# Antibody variants against an Ancylobacter addiction module component

The target is an addiction module component from Ancylobacter.

Target sequence (residues cited without a prefix): MMNSNVEHRARALCAIDAQMAAVPSDEIPALVERLWPVAALEMSGGAVESDTPQPADLAERMSEYQRLKR

Starting antibody Fv (heavy chain H: and light chain L:, each numbered sequentially): VH: EVQLVQSGAEVKKPGSSVKVSCKASGGSLNYLLVSWVRQAPGQGLEWMGAIVAAYGVTNYAQKFQGRVTITADESTSTAYMELSSLRSEDTAVYYCARLGPGEEPRIYWGQGTLVTVSS VL: NFMLTQPHSVSESPGKTVTISCTRSSGSIGSNPLQWYQQRPGSAPTTVIYEFNKRASGVPDRFSGSIDSSSNSASLTISGLKTEDEADYYCQSLQKEPMGAVFGGGTKLTVL

Folding the sequences together gives this model.
Amino acid sequence: MMNSNVEHRARALCAIDAQMAAVPSDEIPALVERLWPVAALEMSGGAVESDTPQPADLAERMSEYQRLKR
Amino acid sequence: EVQLVQSGAEVKKPGSSVKVSCKASGGSLNYLLVSWVRQAPGQGLEWMGAIVAAYGVTNYAQKFQGRVTITADESTSTAYMELSSLRSEDTAVYYCARLGPGEEPRIYWGQGTLVTVSS
Amino acid sequence: NFMLTQPHSVSESPGKTVTISCTRSSGSIGSNPLQWYQQRPGSAPTTVIYEFNKRASGVPDRFSGSIDSSSNSASLTISGLKTEDEADYYCQSLQKEPMGAVFGGGTKLTVL
């Protein structure tokens, strides 16, 4: 199980990346909800946690997150 | 417009602690990083640490690690900074701020809180 | 981790142009959006420039920001200097790892 600290940290990192990419503030919450599982995987070095969301389109979301960080 | 309103000036003795509050008026702290920055008399701006209030996620500058605690209360839209083991060199104005980047409405500074440490 | 370095002071006459530099020690200046804050004596800082070159609301167009990749620096340029521009100026970037902000040491602008 991913504890709330790891999930919260992944969400916070995702929000910071959105801020650095100049994402409009009203769009940040939805972006975080979509992309925080990718941030969580990056934090763990790609290790799969049993309670980390595994959306069917994870590969697509990973590409989206890399474009955000560019 | 959102304003960051801080608690009033404090006079503290060496070895004690201070807790400064920072309330977002007209909005909430939510998903944006809220930083604490201090300025000693005649000195520059010194970043102390920050919180993402929605998630309770913090980070502290190495200089303050172990002495500073930053928290937030979402229900009151208030962030707090507590600095312990105060010394005379901690005499400064303490600011909370939403630092950039981001469009104009995201960048705000509180009015500052003078903390004086003297015996 | 990177540092931002500013000159301690700059001075120039009213009506002239001054440029305040902010040099990044490692990594590209363009990698982390950079802000400029103005602080008048006794007051909290206020935003002049955000995201390299965007003026904050109410800031005159004689204030401008730019970056230069060859010197790895950002610049705040103030033309048509007025005595009211006399203040301390700080550059700031946000970093992710570790999460936080980096400030330059500040530049005191004197208008003679």
């Amino acid at each position: 199980m991913m504890n709330s600290n790891v999930e919260h940290r992944a969400r916070a990192l995702c929000a910071i990346d959105a801020q650095m990419a100049a994402v409009p503030s009203d769009e940040i919450p939805a972006l975080v909800e979509r992309l925080w599982p990718v941030a969580a995987l990056e934090m763990s070095g790609g290790a799969v946690e049993s309670d980390t969301p595994q959306p069917a389109d994870l590969a697509e979301r990973m590409s989206e997150y890399q474009r955000l960080k560019r | 417009e959102v304003q960051l309103v801080q608690s009033g000036a404090e006079v503290k003795k060496p070895g004690s602690s201070v807790k400064v509050s920072c309330k977002a008026s007209g909005g909430s702290l939510n998903y944006l990083l809220v930083s604490w920055v201090r300025q000693a008399p005649g000195q520059g701006l010194e970043w102390m640490g920050a919180i993402v209030a929605a998630y309770g996620v913090t980070n502290y500058a190495q200089k303050f690690q172990g002495r500073v605690t930053i928290t937030a209360d979402e229900s009151t839209s208030t962030a707090y900074m507590e600095l312990s083991s105060l010394r005379s060199e901690d005499t400064a104005v303490y600011y909370c701020a939403r630092l950039g980047p981001g469009e104009e409405p995201r960048i705000y500074w509180g009015q500052g809180t003078l903390v004086t440490v003297s015996s | 981790n990177f540092m931002l370095t500013q000159p301690h002071s700059v001075s120039e006459s009213p009506g002239k142009t001054v440029t305040i530099s902010c040099t990044r020690s490692s990594g590209s200046i363009g990698s982390n959006p950079l802000q400029w804050y103005q602080q008048r004596p006794g007051s909290a800082p206020t935003t002049v420039i955000y995201e390299f070159n965007k003026r904050a609301s109410g800031v005159p167009d004689r204030f401008s920001g730019s970056i230069d990749s060859s010197s790895n620096s950002a610049s705040l340029t103030i033309s048509g200097l007025k005595t009211e521009d006399e203040a301390d100026y700080y550059c700031q970037s946000l970093q992710k790892e570790p999460m936080g902000a980096v400030f330059g040491g500040g530049t005191k602008l004197t208008v003679l």

All structures and outcomes here come from structure prediction, and no binding has been measured.

## Trial 1

The replacement L:p.Ser31Val, in CDR-L1, lowers computed binding. The serine only grazes the target's Met20, and valine finds no lasting partner. Elsewhere, H:Tyr55 loses its backbone hydrogen bond to His8 and L:Leu94 leaves Gln19, so the branched side chain may disturb the fit indirectly. The starting antibody remains the working design.

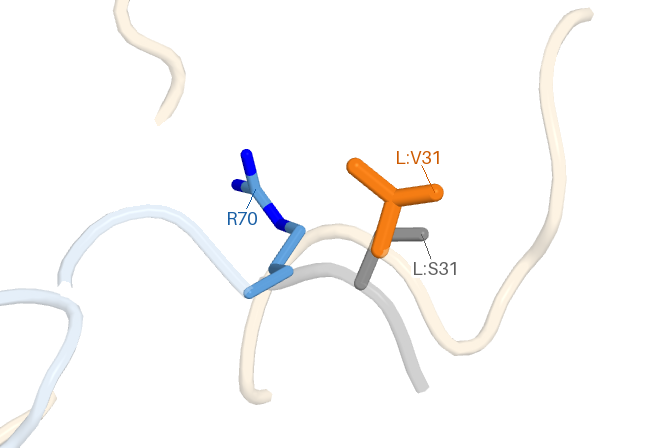
L:p.Ser31Val near Arg70, with the old side chain gray, the new one orange and the target blue. These views use one predicted model apiece and draw its polar contacts as dashes; the discussion ignores those that don't recur across predictions.

## Trial 2

With H:p.Tyr55Asn in CDR-H2 and L:p.Lys96Val in CDR-L3, the antibody is predicted to bind much more weakly. In the working design, the tyrosine lies against His8, Arg11 and Ala12, while the lysine touches Leu13 and forms a salt bridge with Asp17. The variant cannot be placed reliably on the target. Losing the ring, the charge or both could be responsible, and the pair is dropped.

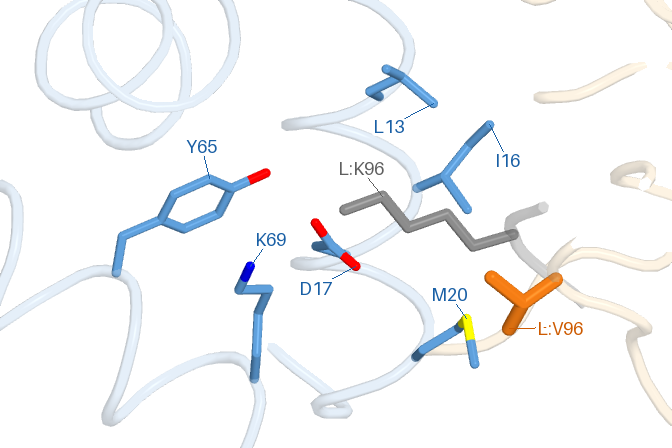
L:p.Lys96Val overlaid on the working design's pose, near Leu13, Ile16 and Asp17.

## Trial 3

The calculation disfavors H:p.Glu103Gly in CDR-H3 combined with L:p.Leu94Phe in CDR-L3. The glutamate rests on Pro24 and the leucine on Gln19, whereas neither new residue holds a contact. Gln19 also loses backbone hydrogen bonds with H:Leu99 and H:Pro101, though it gains one with H:Tyr31. Glycine's flexibility or phenylalanine's bulk may unsettle this region. Neither is kept.

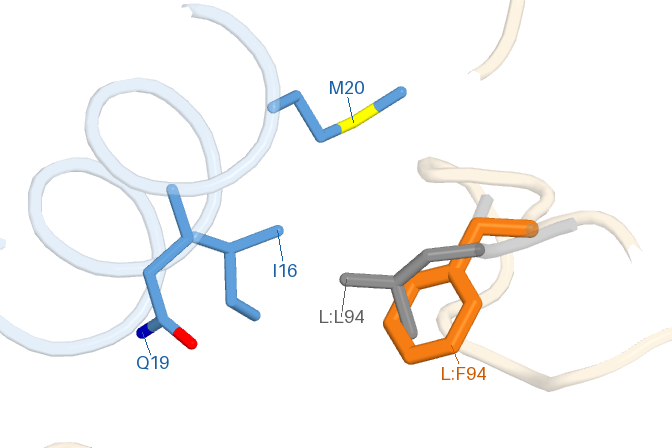
L:p.Leu94Phe beside Ile16, Gln19 and Met20.

## Trial 4

Pairing H:p.Pro101His in CDR-H3 with L:p.Lys96Tyr gives a far poorer predicted binder. The proline sits against Gln19 and Met20, and the lysine supplies a positive charge for Asp17 that tyrosine cannot. No trustworthy complex emerges, so the new contacts are unknown and the two effects cannot be separated. The working design stands.

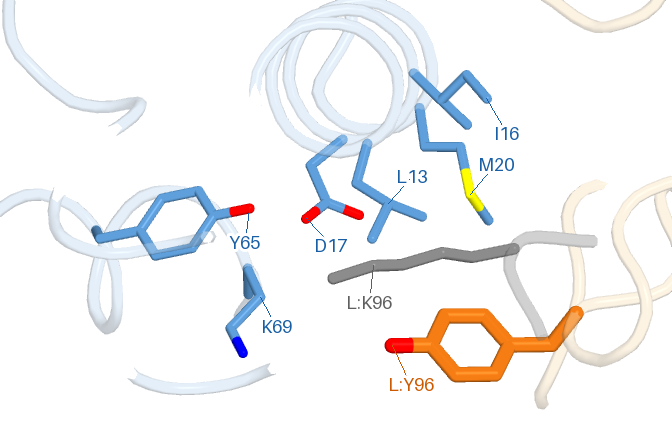
L:p.Lys96Tyr with Leu13, Ile16, Asp17 and Lys69.

## Trial 5

Computed binding goes up with L:p.Met99Leu and L:p.Ala101His, both in CDR-L3. Leucine preserves methionine's hydrophobic contact with Ile16, and neither alanine nor histidine steadily touches the target.

The antibody shifts, however. In CDR-H1, H:Tyr31 gains a backbone hydrogen bond to Gln19, H:Leu32 meets Gln19 and H:Leu33 meets Ile16. Meanwhile H:Tyr55 stops packing against His8 and Ala12, and H:Leu99 loses its hydrogen bond to Gln19. The new seating plausibly explains the gain, though neither replacement can be credited alone. Both enter the working design.

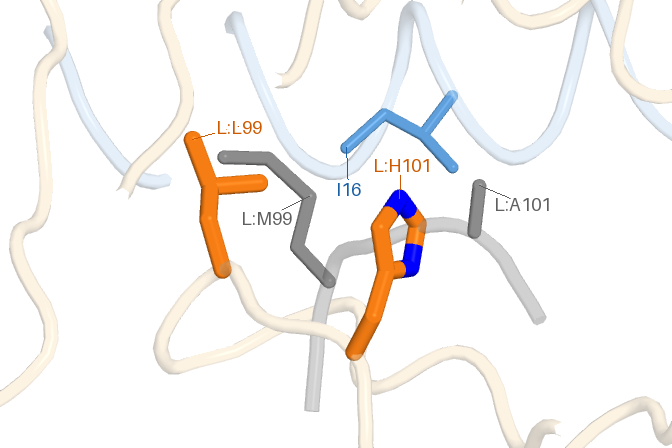
L:p.Met99Leu and L:p.Ala101His, shown with Ile16.

## Trial 6

In CDR-L3, L:p.Glu97Trp is computed to be strongly unfavorable. Glutamate touches Met43 and forms a salt bridge with Arg9. Tryptophan keeps only packing against Arg9, and neighboring L:Lys96 loses contact with Ile16. Beyond removing a charge, the large ring may distort the loop. Glutamate stays.

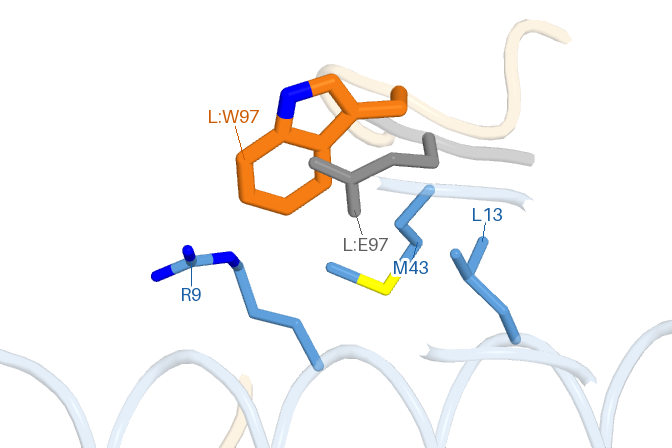
L:p.Glu97Trp near Arg9, Leu13 and Met43.

## Trial 7

A variant carrying H:p.Leu99Tyr in CDR-H3 and L:p.Glu51Asp in CDR-L2 is predicted to bind more weakly. Leucine contacts both Gln19 and Met20, but tyrosine contacts only Met20. Aspartate, though shorter than glutamate, still reaches Met20. These modest differences do not clearly explain the decline, and the pair is set aside.

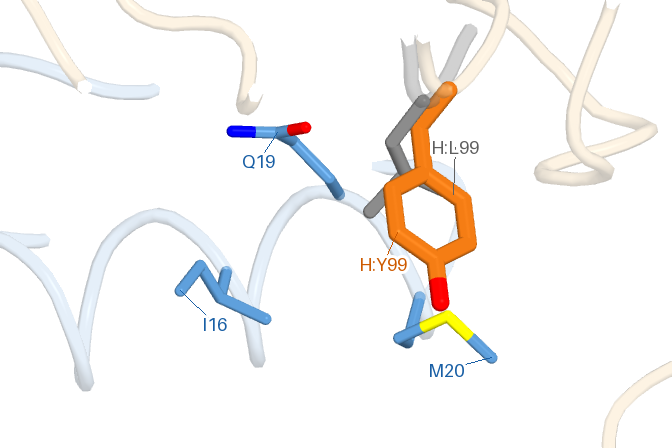
H:p.Leu99Tyr beside Ile16, Gln19 and Met20.

## Trial 8

The CDR-L3 replacement L:p.Pro98Glu is favored by the calculation and joins the working design. Neither residue has a stable target contact. Nearby, L:Leu94 gains Met20 as L:Glu51 loses it, L:Glu97 gives up Met43 and its Arg9 salt bridge, and L:Lys96 approaches the like-charged Lys69.

These contacts offer no obvious reason for the gain, although removing proline's ring may let the loop relax. The Arg9 salt bridge appears dispensable, so its loss alone probably does not explain trial 6.

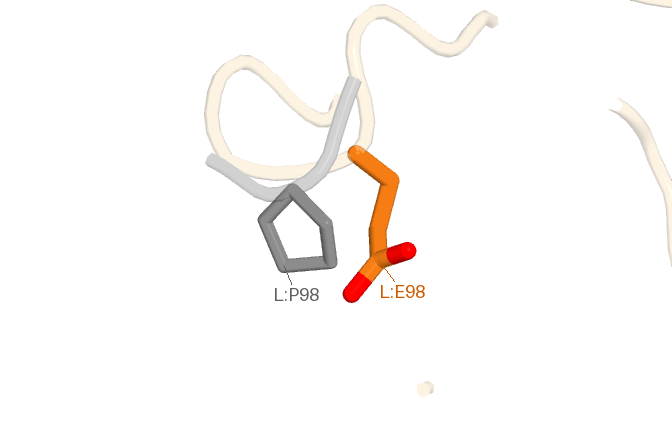
L:p.Pro98Glu, with no target residue near enough to draw.

## Trial 9

Applied to the present working design, H:p.Tyr55Asn and L:p.Lys96Val send computed binding sharply down. Here the tyrosine covers Arg11, Ala12 and Val32, and the lysine lies along Ile16 while pairing with Asp17. The variant again has no dependable placement and is discarded. At least one of these two side chains seems to remain important after the shift.

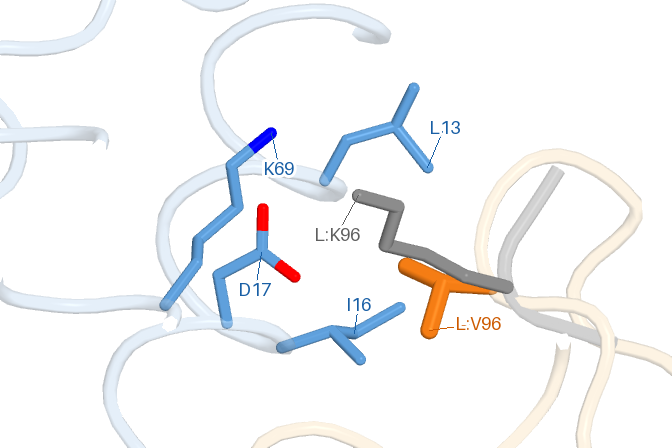
L:p.Lys96Val superimposed on the working design's pose, with Ile16, Asp17 and Lys69.

## Trial 10

H:p.Pro101Ala makes a better predicted binder. Alanine touches Ser25 just as proline does, but the adjacent H:Gly102 now forms backbone-to-backbone hydrogen bonds with Ala22 and Val23 in a target loop. Proline restricts backbone angles, so its removal probably lets CDR-H3 align with that loop. Alanine is carried forward.

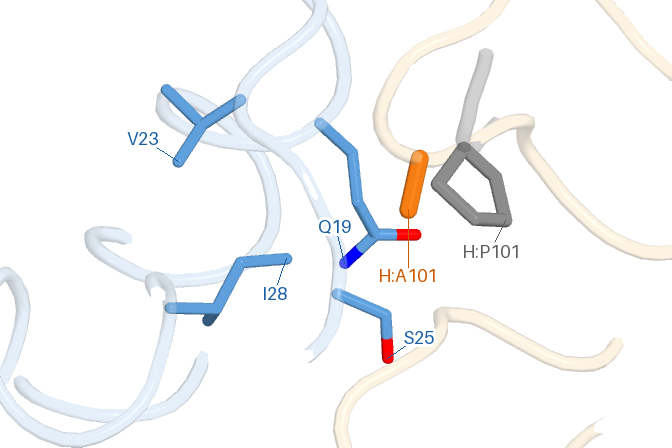
H:p.Pro101Ala among Gln19, Val23, Ser25 and Ile28.

## Trial 11

The calculation strongly disfavors H:p.Leu33Ile in CDR-H1. Both isomers contact Ile16, but with isoleucine the backbone hydrogen bonds to Gln19 vanish here and at H:Tyr31. Packing elsewhere is reshuffled, with gains and losses. Isoleucine branches closer to the backbone, which may pull the loop out of hydrogen-bonding position. Leucine is retained.

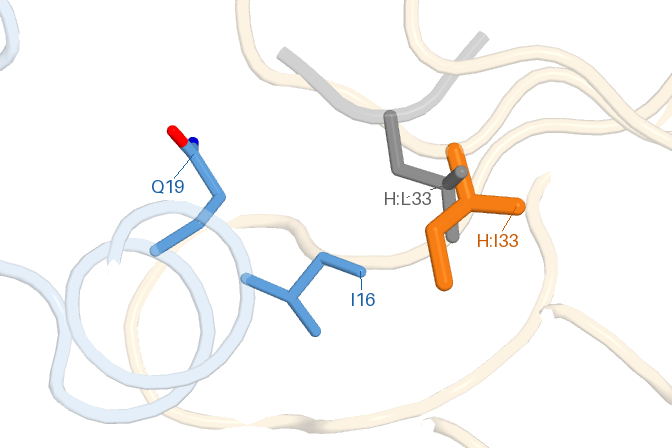
H:p.Leu33Ile next to Ile16 and Gln19.

## Trial 12

Computed binding is essentially unchanged by H:p.Tyr55Phe. Phenylalanine keeps tyrosine's contacts with Arg11 and Val32 and adds His8 and Ala12. This suggests that the ring does the useful work against these helical residues, with little help from the hydroxyl. The working design keeps tyrosine.

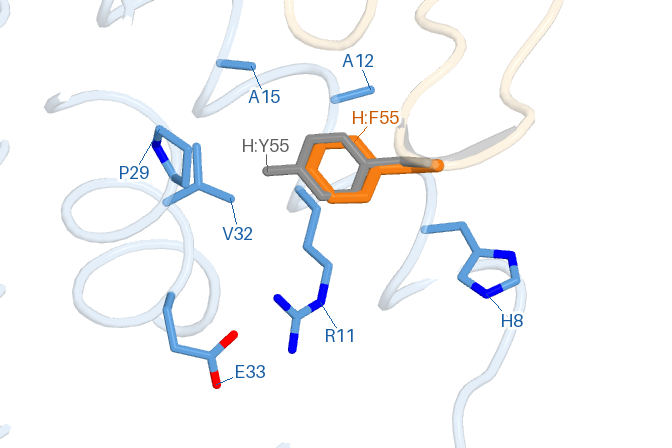
H:p.Tyr55Phe with His8, Arg11, Ala12 and Val32.

## Trial 13

Together, H:p.Gly102Arg and L:p.Lys96Pro are computed to be unfavorable. Arginine reaches Pro24 and forms a salt bridge with Asp26, but forfeits glycine's hydrogen bonds to Ala22 and Val23. Proline touches Ile16 and Met20 but lacks lysine's salt bridge with Asp17. The new contacts apparently fail to repay these losses, and neither replacement is adopted.

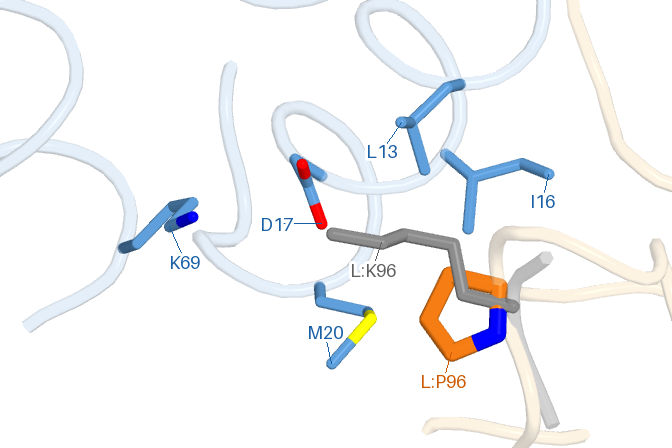
L:p.Lys96Pro near Ile16, Asp17 and Met20.

## Trial 14

With H:p.Val52Pro in CDR-H2, the antibody is predicted to bind far more weakly. Proline preserves valine's contact with Ala12, yet H:Val57 loses its own. The hydrogen bonds from H:Leu33 to Gln19 and from H:Gly102 to Ala22 also disappear. Proline is rigid and has no backbone NH, so it may cause a distortion that spreads to other loops. Valine stays.

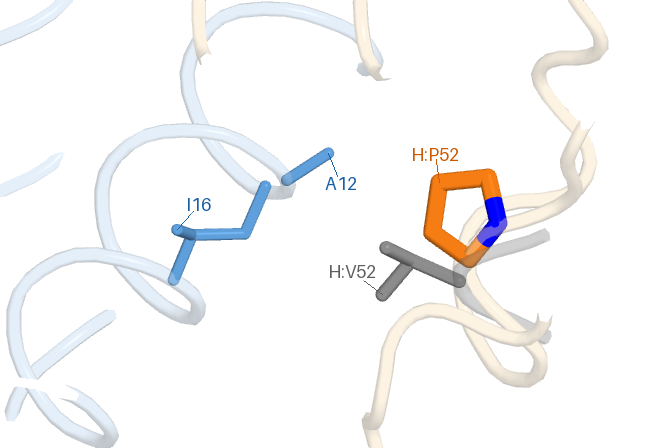
H:p.Val52Pro beside Ala12 and Ile16.

## Trial 15

H:p.Leu99Trp is computed to be roughly neutral. Tryptophan retains leucine's contact with Gln19 but not with Met20, while Ile16 gains H:Val52 as a partner and loses L:Lys96. The position seems to accept a large ring, which argues against size alone as the problem in trial 7. Leucine remains in the working design.

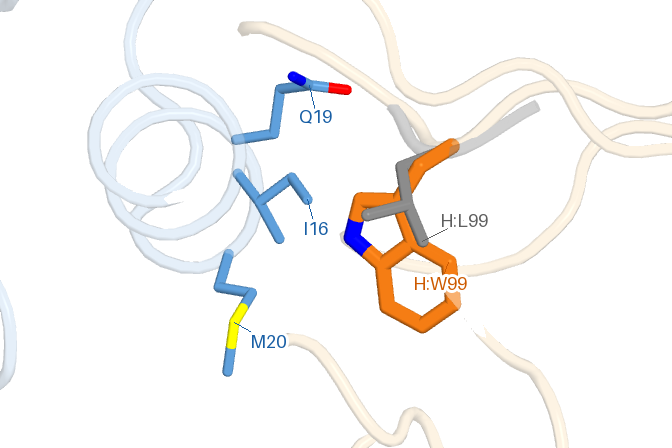
H:p.Leu99Trp with Ile16, Gln19 and Met20.

## Trial 16

In CDR-H1, H:p.Leu32Trp yields a much poorer predicted binder. Leucine touches Gln19, and tryptophan extends to Ser25 and Ile28 as well. However, H:Ala101 loses Ser25 and H:Gly102 loses its hydrogen bond with Ala22. The ring likely wins its extra contacts by crowding CDR-H3 away from the target, and it is not kept.

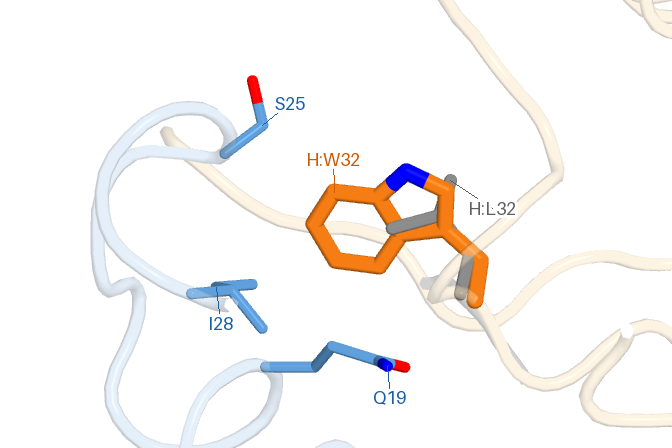
H:p.Leu32Trp among Gln19, Ser25 and Ile28.

## Trial 17

H:p.Tyr31Leu leaves computed binding about where it is. Like tyrosine, leucine rests on Ile28 and Pro29 and makes a backbone hydrogen bond to Gln19. Added contacts from H:Val52 to Ile16 and H:Tyr55 to Ala12 bring no clear benefit. An aliphatic side chain appears sufficient for this hydrophobic patch, but the working design retains tyrosine.

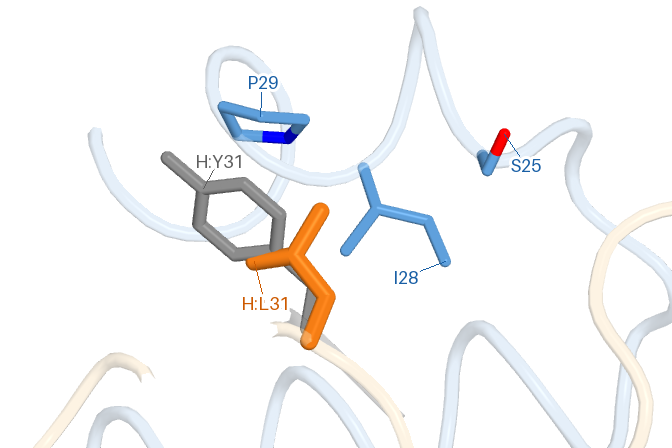
H:p.Tyr31Leu near Ser25, Ile28 and Pro29.

## The final design and the target's preferences

The best design in the series is that of trial 10, which carries L:p.Pro98Glu, L:p.Met99Leu, L:p.Ala101His and H:p.Pro101Ala. It is predicted to bind much more tightly than the starting antibody, and its interface is modelled with confidence.

Final sequence: VH: EVQLVQSGAEVKKPGSSVKVSCKASGGSLNYLLVSWVRQAPGQGLEWMGAIVAAYGVTNYAQKFQGRVTITADESTSTAYMELSSLRSEDTAVYYCARLGAGEEPRIYWGQGTLVTVSS VL: NFMLTQPHSVSESPGKTVTISCTRSSGSIGSNPLQWYQQRPGSAPTTVIYEFNKRASGVPDRFSGSIDSSSNSASLTISGLKTEDEADYYCQSLQKEELGHVFGGGTKLTVL

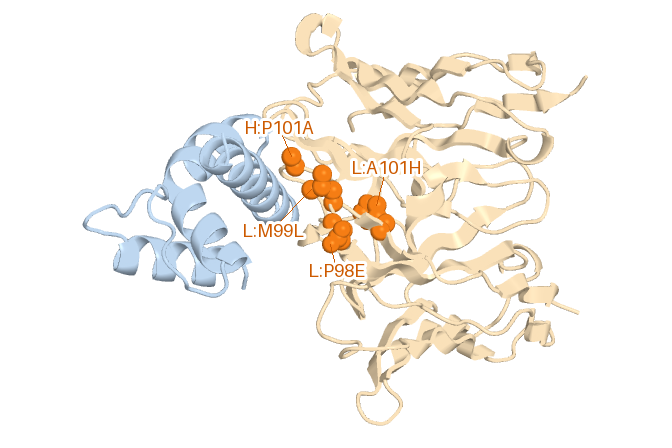
The final complex, with the target pale blue, the antibody pale orange and side chains that differ from the start as orange spheres.

The predictions favor hydrophobic packing along the target helix that bears Ala12, Ile16 and Met20. H:Val52 and H:Val57 cover Ala12, H:Leu33 and L:Leu99 meet Ile16, and H:Leu99, H:Pro105, L:Pro33 and L:Leu94 surround Met20. They also favor backbone hydrogen bonds from H:Tyr31 and H:Leu33 to Gln19, and the small H:Ala101 and H:Gly102 that seem to let CDR-H3 pair with Ala22 and Val23.

An aromatic ring at H:55 and a lysine at L:96 facing Asp17 appear worth keeping, although each is only ever removed alongside another replacement. Phenylalanine at H:55, leucine at H:31 and tryptophan at H:99 are tolerated. The calculation disfavors isoleucine at H:33, proline at H:52, valine at L:31 and tryptophan at H:32 or L:97. Most of these retain a local contact while disrupting others, so a side chain is best judged by what it lets the surrounding loops do.